Substitutions in a nanobody designed against ribonuclease M5

The target was ribonuclease M5 from Bacillaceae: MKIKEVIVVEGRDDTAKIRLAVNAETIETNGSAVNKETLMKIRHAQEKRGVIIFTDPDYPGERIRHIVDQAVPGCKHAFLTQDQARAKNPTNKSLGIEHATVEAIQQALADVYELTEAKESEIMKEDLIRHGLIGGRESSLRRSKLGELLQIGHTNGKQLLKRLSLFQITKEEFEAAMLKLEQEEENAEKIYCNTITDEGNIKET

The starting nanobody, numbered sequentially along its chain, was: QVQLQESGGGLVQAGGSLRLSCAVSGIILSIKNMYWYRQAPGKQRELVAIILSGGDTNYADSAKGRFTISRDNTKNTVYLQMDNLKPEDTAVYYCNALTRTSSYWGQGTQVTVSS

This is the structural model for those sequences.
């Protein structure tokens, strides 16, 4: 859920949408002419934390992307297609990150990390096996529920450890989510067992 | 890891046409967007045409209706078809490829439009 880099976007609506998808700080360019003050903020962010440029997939957005990329070396880039950025309402012809799904934004940002260094994580493959997230009968369902609880999306078993690391899920957060998931399964099992007991335990009353 | 080579520039009379080519080699699948830029003497480099990874195109106002960017994936080549050329189009034209982590530039090809 946490993105280390600062995300450069065009405006406030983009910031709002990105924050629904991930935990990140943004810098807004607020127009096609990126002023000197804004470029200095982006340069400081790149030096301290790194920068991901994430602008609309149209001419103004791509122009902003190149202005920033040329002025601030080493920035990374996230991309959406125009279909992913298209407003759903047919009378609204605008393109923008603000129209994309949370999942599309999460994937675009995750793709940046798959091409760069992944941070080491306290969560090990043994933890995944111990909690039945890999190799069990219900492992796909458990991964889906875990992804929902942690807001990291659904992944297959081979990619789960990487996704947990990319979104900087701590071992404490992971264990708390697994405890909640396991409690929900225990409650469902108790309900099932009570139903069978009630059916099979016909009373002399 | 991506290499770009432009060709097709030259001298043409106003009203004429040229087709620029950008041959792409290296890790082609990492490329997301392709662009044509131009730089006239004494001016800043300006974005002329865009082709996005999904195939959608966009143009500067000065190029709309006259220039067409296209991509041939079998030849790993991006084109800029320039029609109805004007003396104001005189510039060095650059091909640019963008990945998630890097920007790659060709060396440019000169286009000169005489009146």
């Amino acid at each position: 859920m946490k993105i280390k880099e600062v995300i450069v976007v065009e405006g406030r609506d983009d910031t709002a949408k990105i924050r629904l998808a991930v935990n990140a700080e943004t810098i807004e360019t607020n127009g096609s002419a990126v002023n000197k003050e804004t470029l200095m903020k982006i340069r400081h962010a790149q030096e301290k934390r790194g920068v991901i440029i994430f602008t609309d997939p149209d001419y103004p957005g791509e122009r902003i992307r190149h202005i920033v990329d040329q002025a601030v070396p080493g920035c990374k880039h996230a991309f959406l297609t125009q279909d992913q950025a298209r407003a759903k309402n047919p009378t609204n012809k605008s393109l923008g990150i603000e129209h994309a799904t949370v999942e599309a934004i999460q994937q675009a940002l995750a793709d940046v990390y798959e091409l760069t260094e992944a941070k080491e994580s306290e969560i090990m493959k043994e933890d995944l096996i111990r909690h039945g997230l890999i190799g069990g009968r219900e492992s796909s369902l458990r991964r889906s529920k875990l992804g929902e609880l942690l807001q990291i999306g659904h992944t297959n078993g081979k990619q789960l450890l990487k996704r947990l690391s990319l979104f900087q899920i701590t071992k404490e957060e992971f264990e708390a989510a697994m405890l909640k998931l396991e409690q929900e399964e225990e409650n469902a099992e108790k309900i099932y067992c009570n139903t069978i007991t009630d059916e099979g335990n016909i009373k002399e009353t | 890891q991506v290499q770009l080579q432009e060709s097709g520039g030259g001298l043409v009379q106003a009203g004429g046409s040229l087709r620029l080519s950008c041959a792409v080699s290296g890790i082609i699948l990492s490329i997301k967007n392709m662009y044509w830029y131009r730089q006239a003497p004494g001016k800043q480099r300006e974005l002329v045409a865009i082709i996005l990874s999904g195939g959608d195109t966009n143009y500067a106002d000065s190029a709309k209706g006259r220039f067409t960017i296209s991509r041939d994936n079998t030849k790993n080549t991006v084109y800029l078809q320039m029609d109805n050329l004007k003396p104001e189009d005189t510039a060095v034209y650059y091909c640019n490829a963008l990945t998630r982590t890097s920007s790659y530039w060709g060396q440019g090809t000169q286009v000169t439009v005489s009146s």

All structures and binding effects described here were predicted, and none was measured.

Relative to the starting design, Y to L at position 35 and D to H at position 56 made the predicted interaction much weaker. Binder Y35, in CDR1, had hydrogen-bonded to target E62, and binder D56, in CDR2, had rested against target Q82. Leucine cannot form that bond, but no reliable complex emerged to show which substitution mattered.

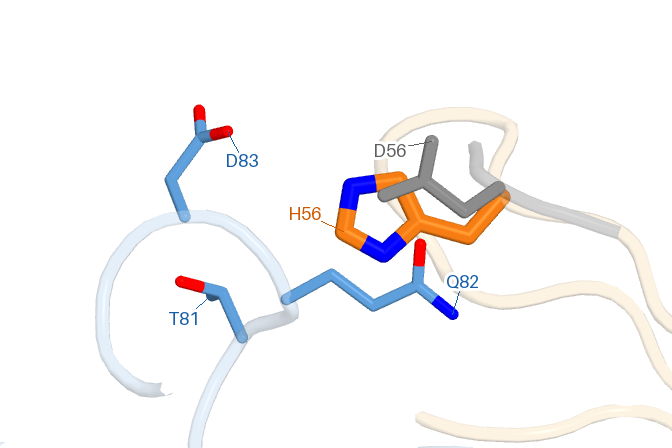
D to H at position 56 near target Q82, with the old side chain gray, the new one orange and target residues blue. Each close-up shows one of several predicted models, with close polar atoms joined by dashes; a bond that most other predictions lack is treated as absent in the text.

Round two made K to V at position 32 and L to M at position 98, and predicted binding was enhanced. In CDR3, methionine kept leucine's contacts with target R65, H77 and F79 and added H66 and D69, perhaps through its longer, more flexible side chain. Valine, in CDR1, lost lysine's contact with target F79. The pair became the running best.

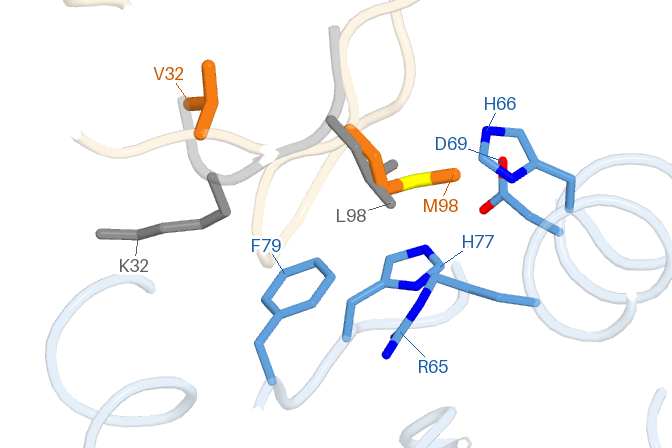
The substitutions at positions 32 and 98, with target R65, H66, D69, H77 and F79.

With N to D at position 33 and Y to F at position 59, modelled binding worsened sharply. Binder N33 had lain against target F79, while binder Y59 had only grazed the target. A new negative charge near target E62 may have been unfavorable, although the model found no dependable pose to confirm this.

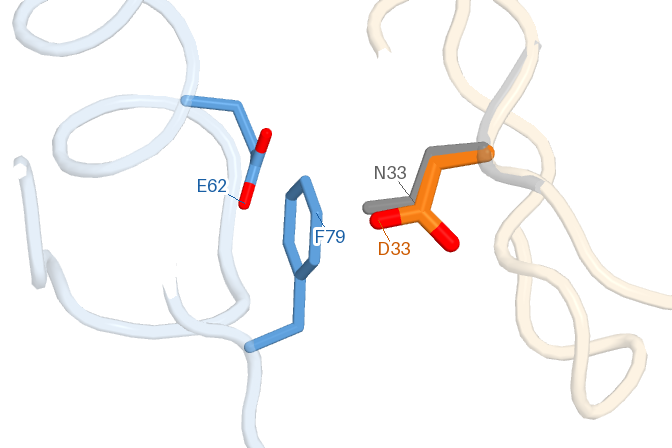
N to D at position 33, with target E62 and F79.

After L to P at position 52 and N to I at position 96, predicted affinity stayed level. Proline, in CDR2, gave up leucine's packing against target P57 and E62, and isoleucine, in CDR3, replaced a hydrogen bond to target H66 with packing. New bonds elsewhere, including one from binder R45 to target Q70, may have compensated. Neither substitution was kept.

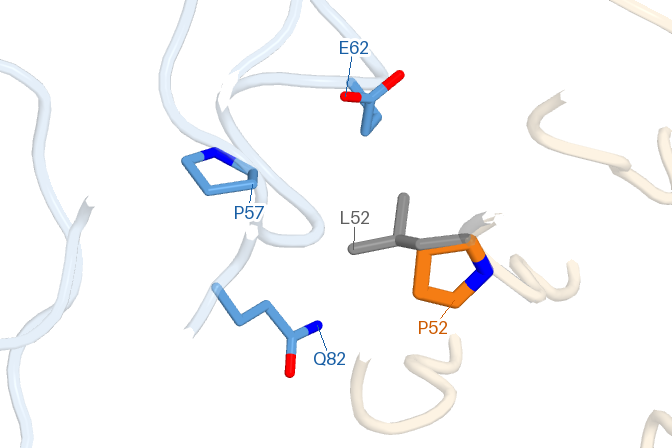
L to P at position 52, with target P57, E62 and Q82.

Modelling suggested that, upon M to L at position 98, R to F at position 100 and T to L at position 101, the binder lost much of its affinity. Binder R100, in CDR3, had formed a salt bridge with target D111, which uncharged phenylalanine could not replace. L98 also lost target H66 and D69, and the packing of L101 against target L115 apparently could not compensate.

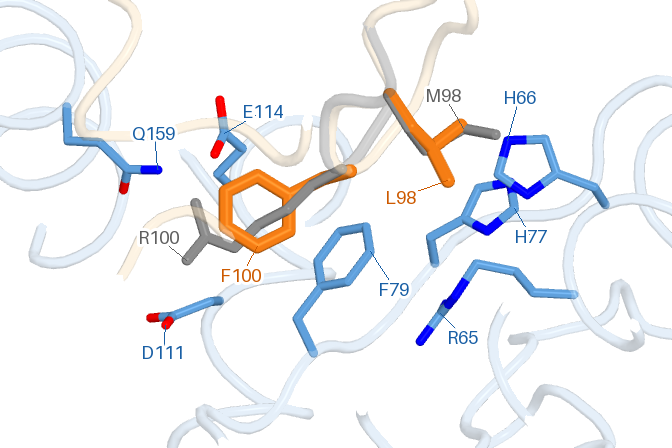
The substitutions at positions 98 and 100, with target R65, H77, F79 and D111.

Relative to the running best, Y to G at position 35, L to P at position 52 and N to A at position 58 made the predicted interaction far weaker. No convincing complex formed. The substitutions removed side chains that had contacted target P57, E62, H66 and Q82, probably leaving too little surface to hold the target.

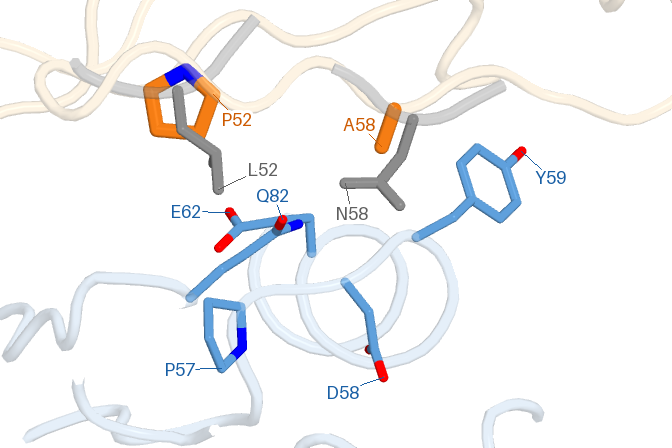
The substitutions at positions 52 and 58, with target P57, D58, E62 and Q82.

Round seven combined L to Y at position 52, N to D at position 58 and T to L at position 101, and predicted binding was enhanced. Tyrosine kept leucine's packing and added hydrogen bonds to the backbone of target P57 and D58. The new aspartate bonded to the backbone of target Y59, and L101 settled against target K76 and L115. This exposed target backbone seemed to suit polar partners, although the credit was shared. All three were carried forward.

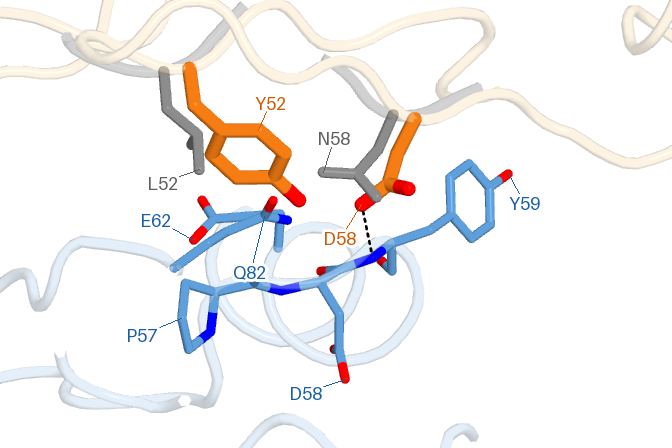
The substitutions at positions 52 and 58, with target P57, D58, Y59 and Q82.

With Y to F at position 35 and R to L at position 100, modelled binding worsened. Both replacements kept much of the packing, but phenylalanine lost the hydrogen bond to target E62 and leucine lost the salt bridge to target D111. Nonpolar bulk was apparently an incomplete substitute at one or both acidic sites.

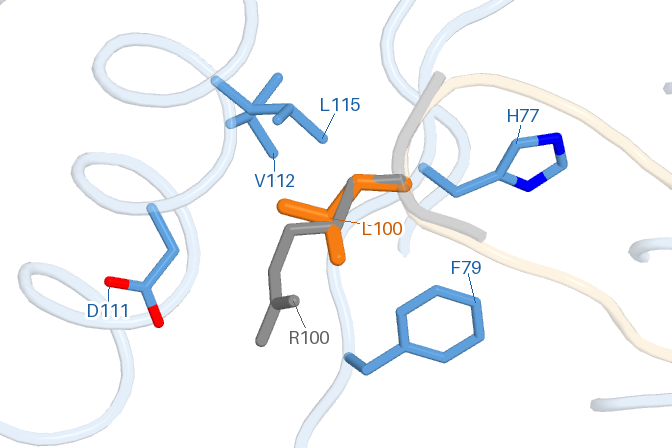
R to L at position 100, with target H77, F79 and D111.

After L to A at position 29 and D to S at position 56, predicted affinity rose. Serine donated a hydrogen bond to target Q82, where aspartate had merely packed. Elsewhere, binder V32 reached target F79 and binder S103 bonded to target D69. Position 29, in CDR1, had no lasting target contact before or after, so any contribution was probably indirect. This variant became the running best.

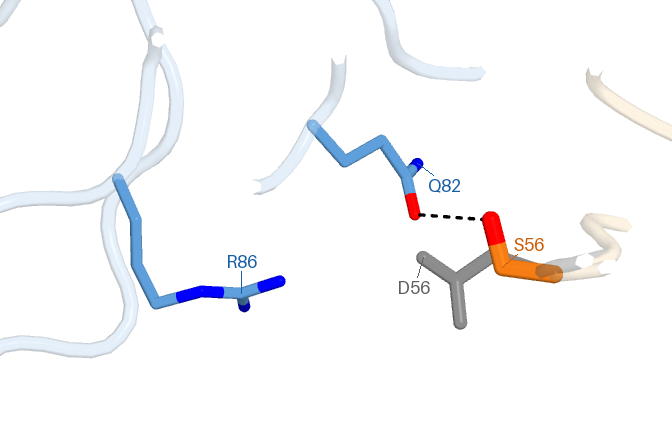
D to S at position 56, with target Q82 and R86.

Modelling suggested that, upon M to L at position 98 and R to F at position 100, the binder suffered a large loss of affinity. Here leucine touched the same target residues as methionine. Phenylalanine kept the backbone bond to target H77 but lost target D111 and L115, pointing to the arginine side chain as the likelier cause.

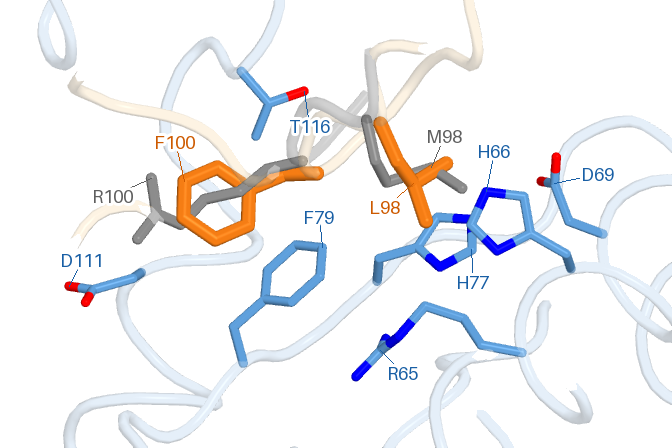
The substitutions at positions 98 and 100, with target H66, H77, F79 and D111.

Relative to the running best, Y to H at position 52 and S to W at position 103 made the predicted interaction much weaker. The smaller histidine bonded to target Q82 but lost target E62 and the backbone bond to target D58. Tryptophan, in CDR3, covered target H66, D69 and Q70 but gave up serine's bond to D69. More contact did not ensure a better fit.

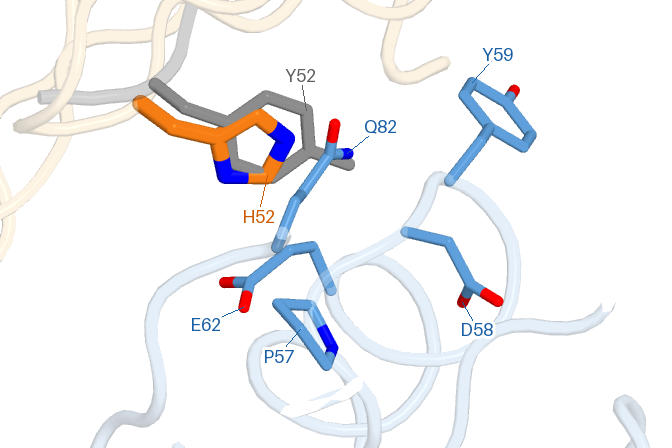
Y to H at position 52, with target P57, D58, E62 and Q82.

Round twelve made Y to D at position 52 and S to Y at position 103, and predicted binding was diminished. Aspartate contacted target T81 and Q82 instead of target P57, D58 and E62, plausibly repelled by the two acids. Binder Y103 leaned on target H66 without bonding to target D69.

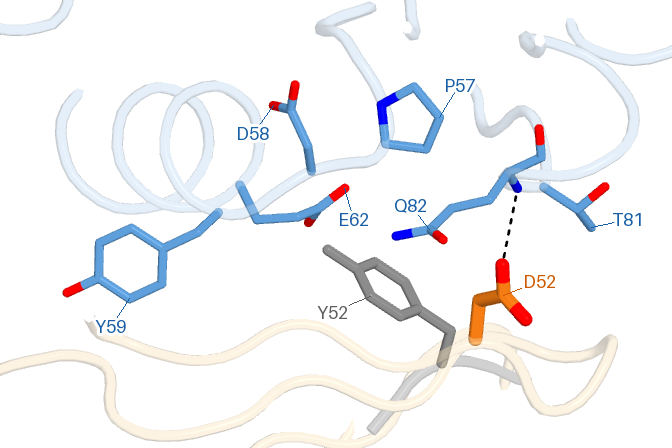
Y to D at position 52, with target D58, E62, T81 and Q82.

With V to E at position 32, Y to N at position 52 and S to F at position 103, modelled binding worsened greatly. No trustworthy pose remained to interpret. The substitutions put a charge where valine had met target F79, shortened the side chain that had reached target D58, and removed the hydroxyl that had bonded to target D69.

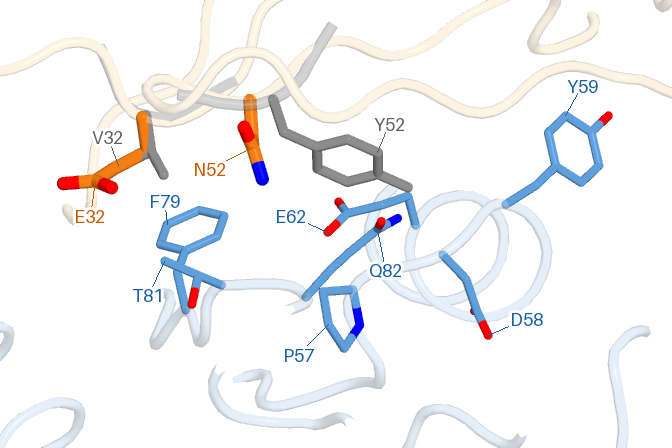
The substitutions at positions 32 and 52, with target D58, E62 and F79.

After M to Y at position 98 and S to T at position 103, predicted affinity fell steeply. Threonine preserved the bond to target D69. Tyrosine, however, lost target H66 and F79, and binder Y37 lost its hydrogen bond to H66. The rigid ring may have fitted poorly where methionine could bend.

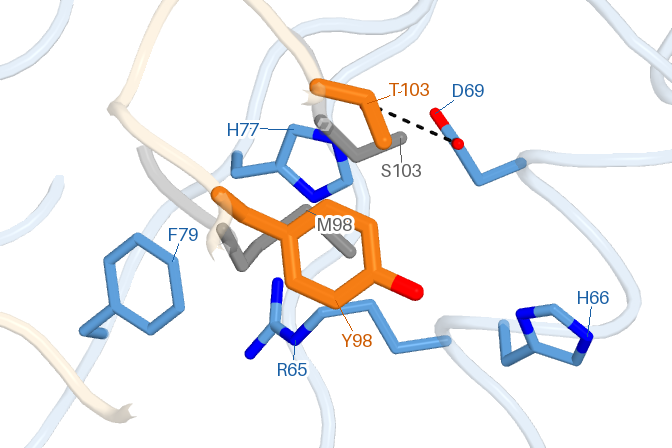
The substitutions at positions 98 and 103, with target H66, D69 and F79.

Modelling suggested that, upon D to E at position 58 and L to V at position 101, the binder retained its affinity. Glutamate kept the hydrogen bonds to target Q82 and the target Y59 backbone and added some packing, while the shorter valine lost target K76 and L115. The effects may have been small or offsetting, and the running best stood.

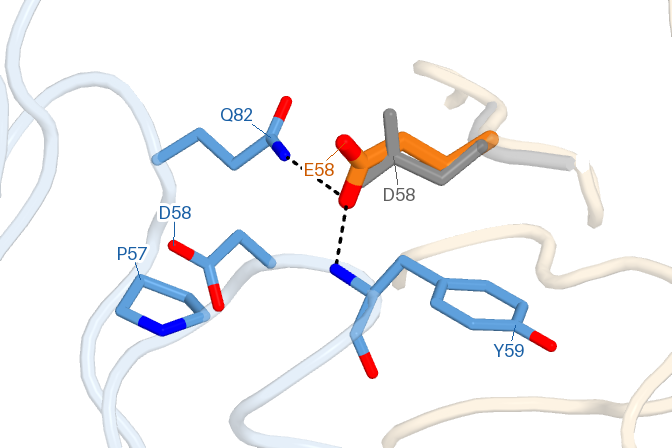
D to E at position 58, with target D58, Y59 and Q82.

Relative to the running best, Y to W at position 35 and Y to K at position 52 made the predicted interaction far weaker. Tryptophan touched target E62 without hydrogen-bonding to it, and lysine kept only target P57. Despite the nearby target acids, a positive charge formed no salt bridge to replace tyrosine's contacts.

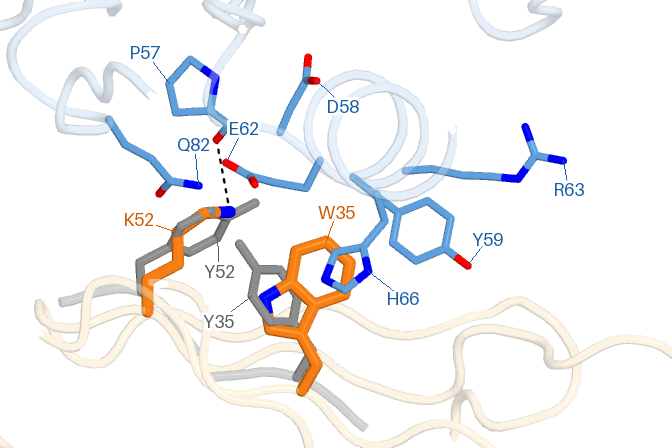
The substitutions at positions 35 and 52, with target P57, D58, E62 and H66.

Round seventeen combined V to K at position 32, M to L at position 98 and R to F at position 100, and predicted binding was diminished. Leucine lost target H66, and phenylalanine packed broadly but made no salt bridge to target D111. Lysine, like valine, touched target F79. The loss was milder than in round ten, suggesting that lysine helped in this background.

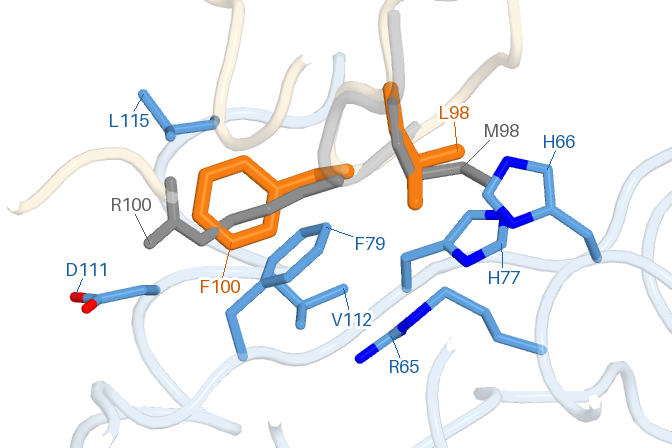
The substitutions at positions 98 and 100, with target H77, F79, D111 and L115.

The best design came from round nine and carried A29, V32, Y52, S56, D58, M98 and L101. It had a confidently modelled interface and was predicted to bind far better than the starting nanobody.

Its sequence was: QVQLQESGGGLVQAGGSLRLSCAVSGIIASIVNMYWYRQAPGKQRELVAIIYSGGSTDYADSAKGRFTISRDNTKNTVYLQMDNLKPEDTAVYYCNAMTRLSSYWGQGTQVTVSS

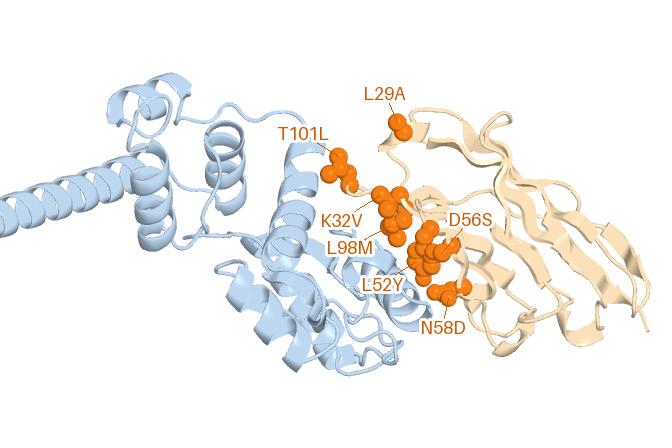
The final complex, with the target pale blue, the binder pale orange and side chains differing from the start as orange spheres.

The predictions favored side chains that combined packing with a specific polar bond: binder Y35 against target E62, binder Y52 reaching the backbone of target D58, and binder R100 pairing with target D111. They also favored flexible methionine at position 98, among target R65, H66, H77 and F79, small hydroxyl-bearing residues at positions 56 and 103, facing target Q82 and D69, and either acid at position 58. Framework residues Y37, L47 and W105 supported the interface around target Y59 and H66.

The predictions disfavored variants that replaced Y35 or Y52, put a nonpolar residue at position 100, placed an aromatic ring at position 98 or 103, or introduced an acid at position 32 or 33. Because substitutions were made in groups, these preferences remained inferences, best supported where the same lost bond repeatedly accompanied weaker predicted binding.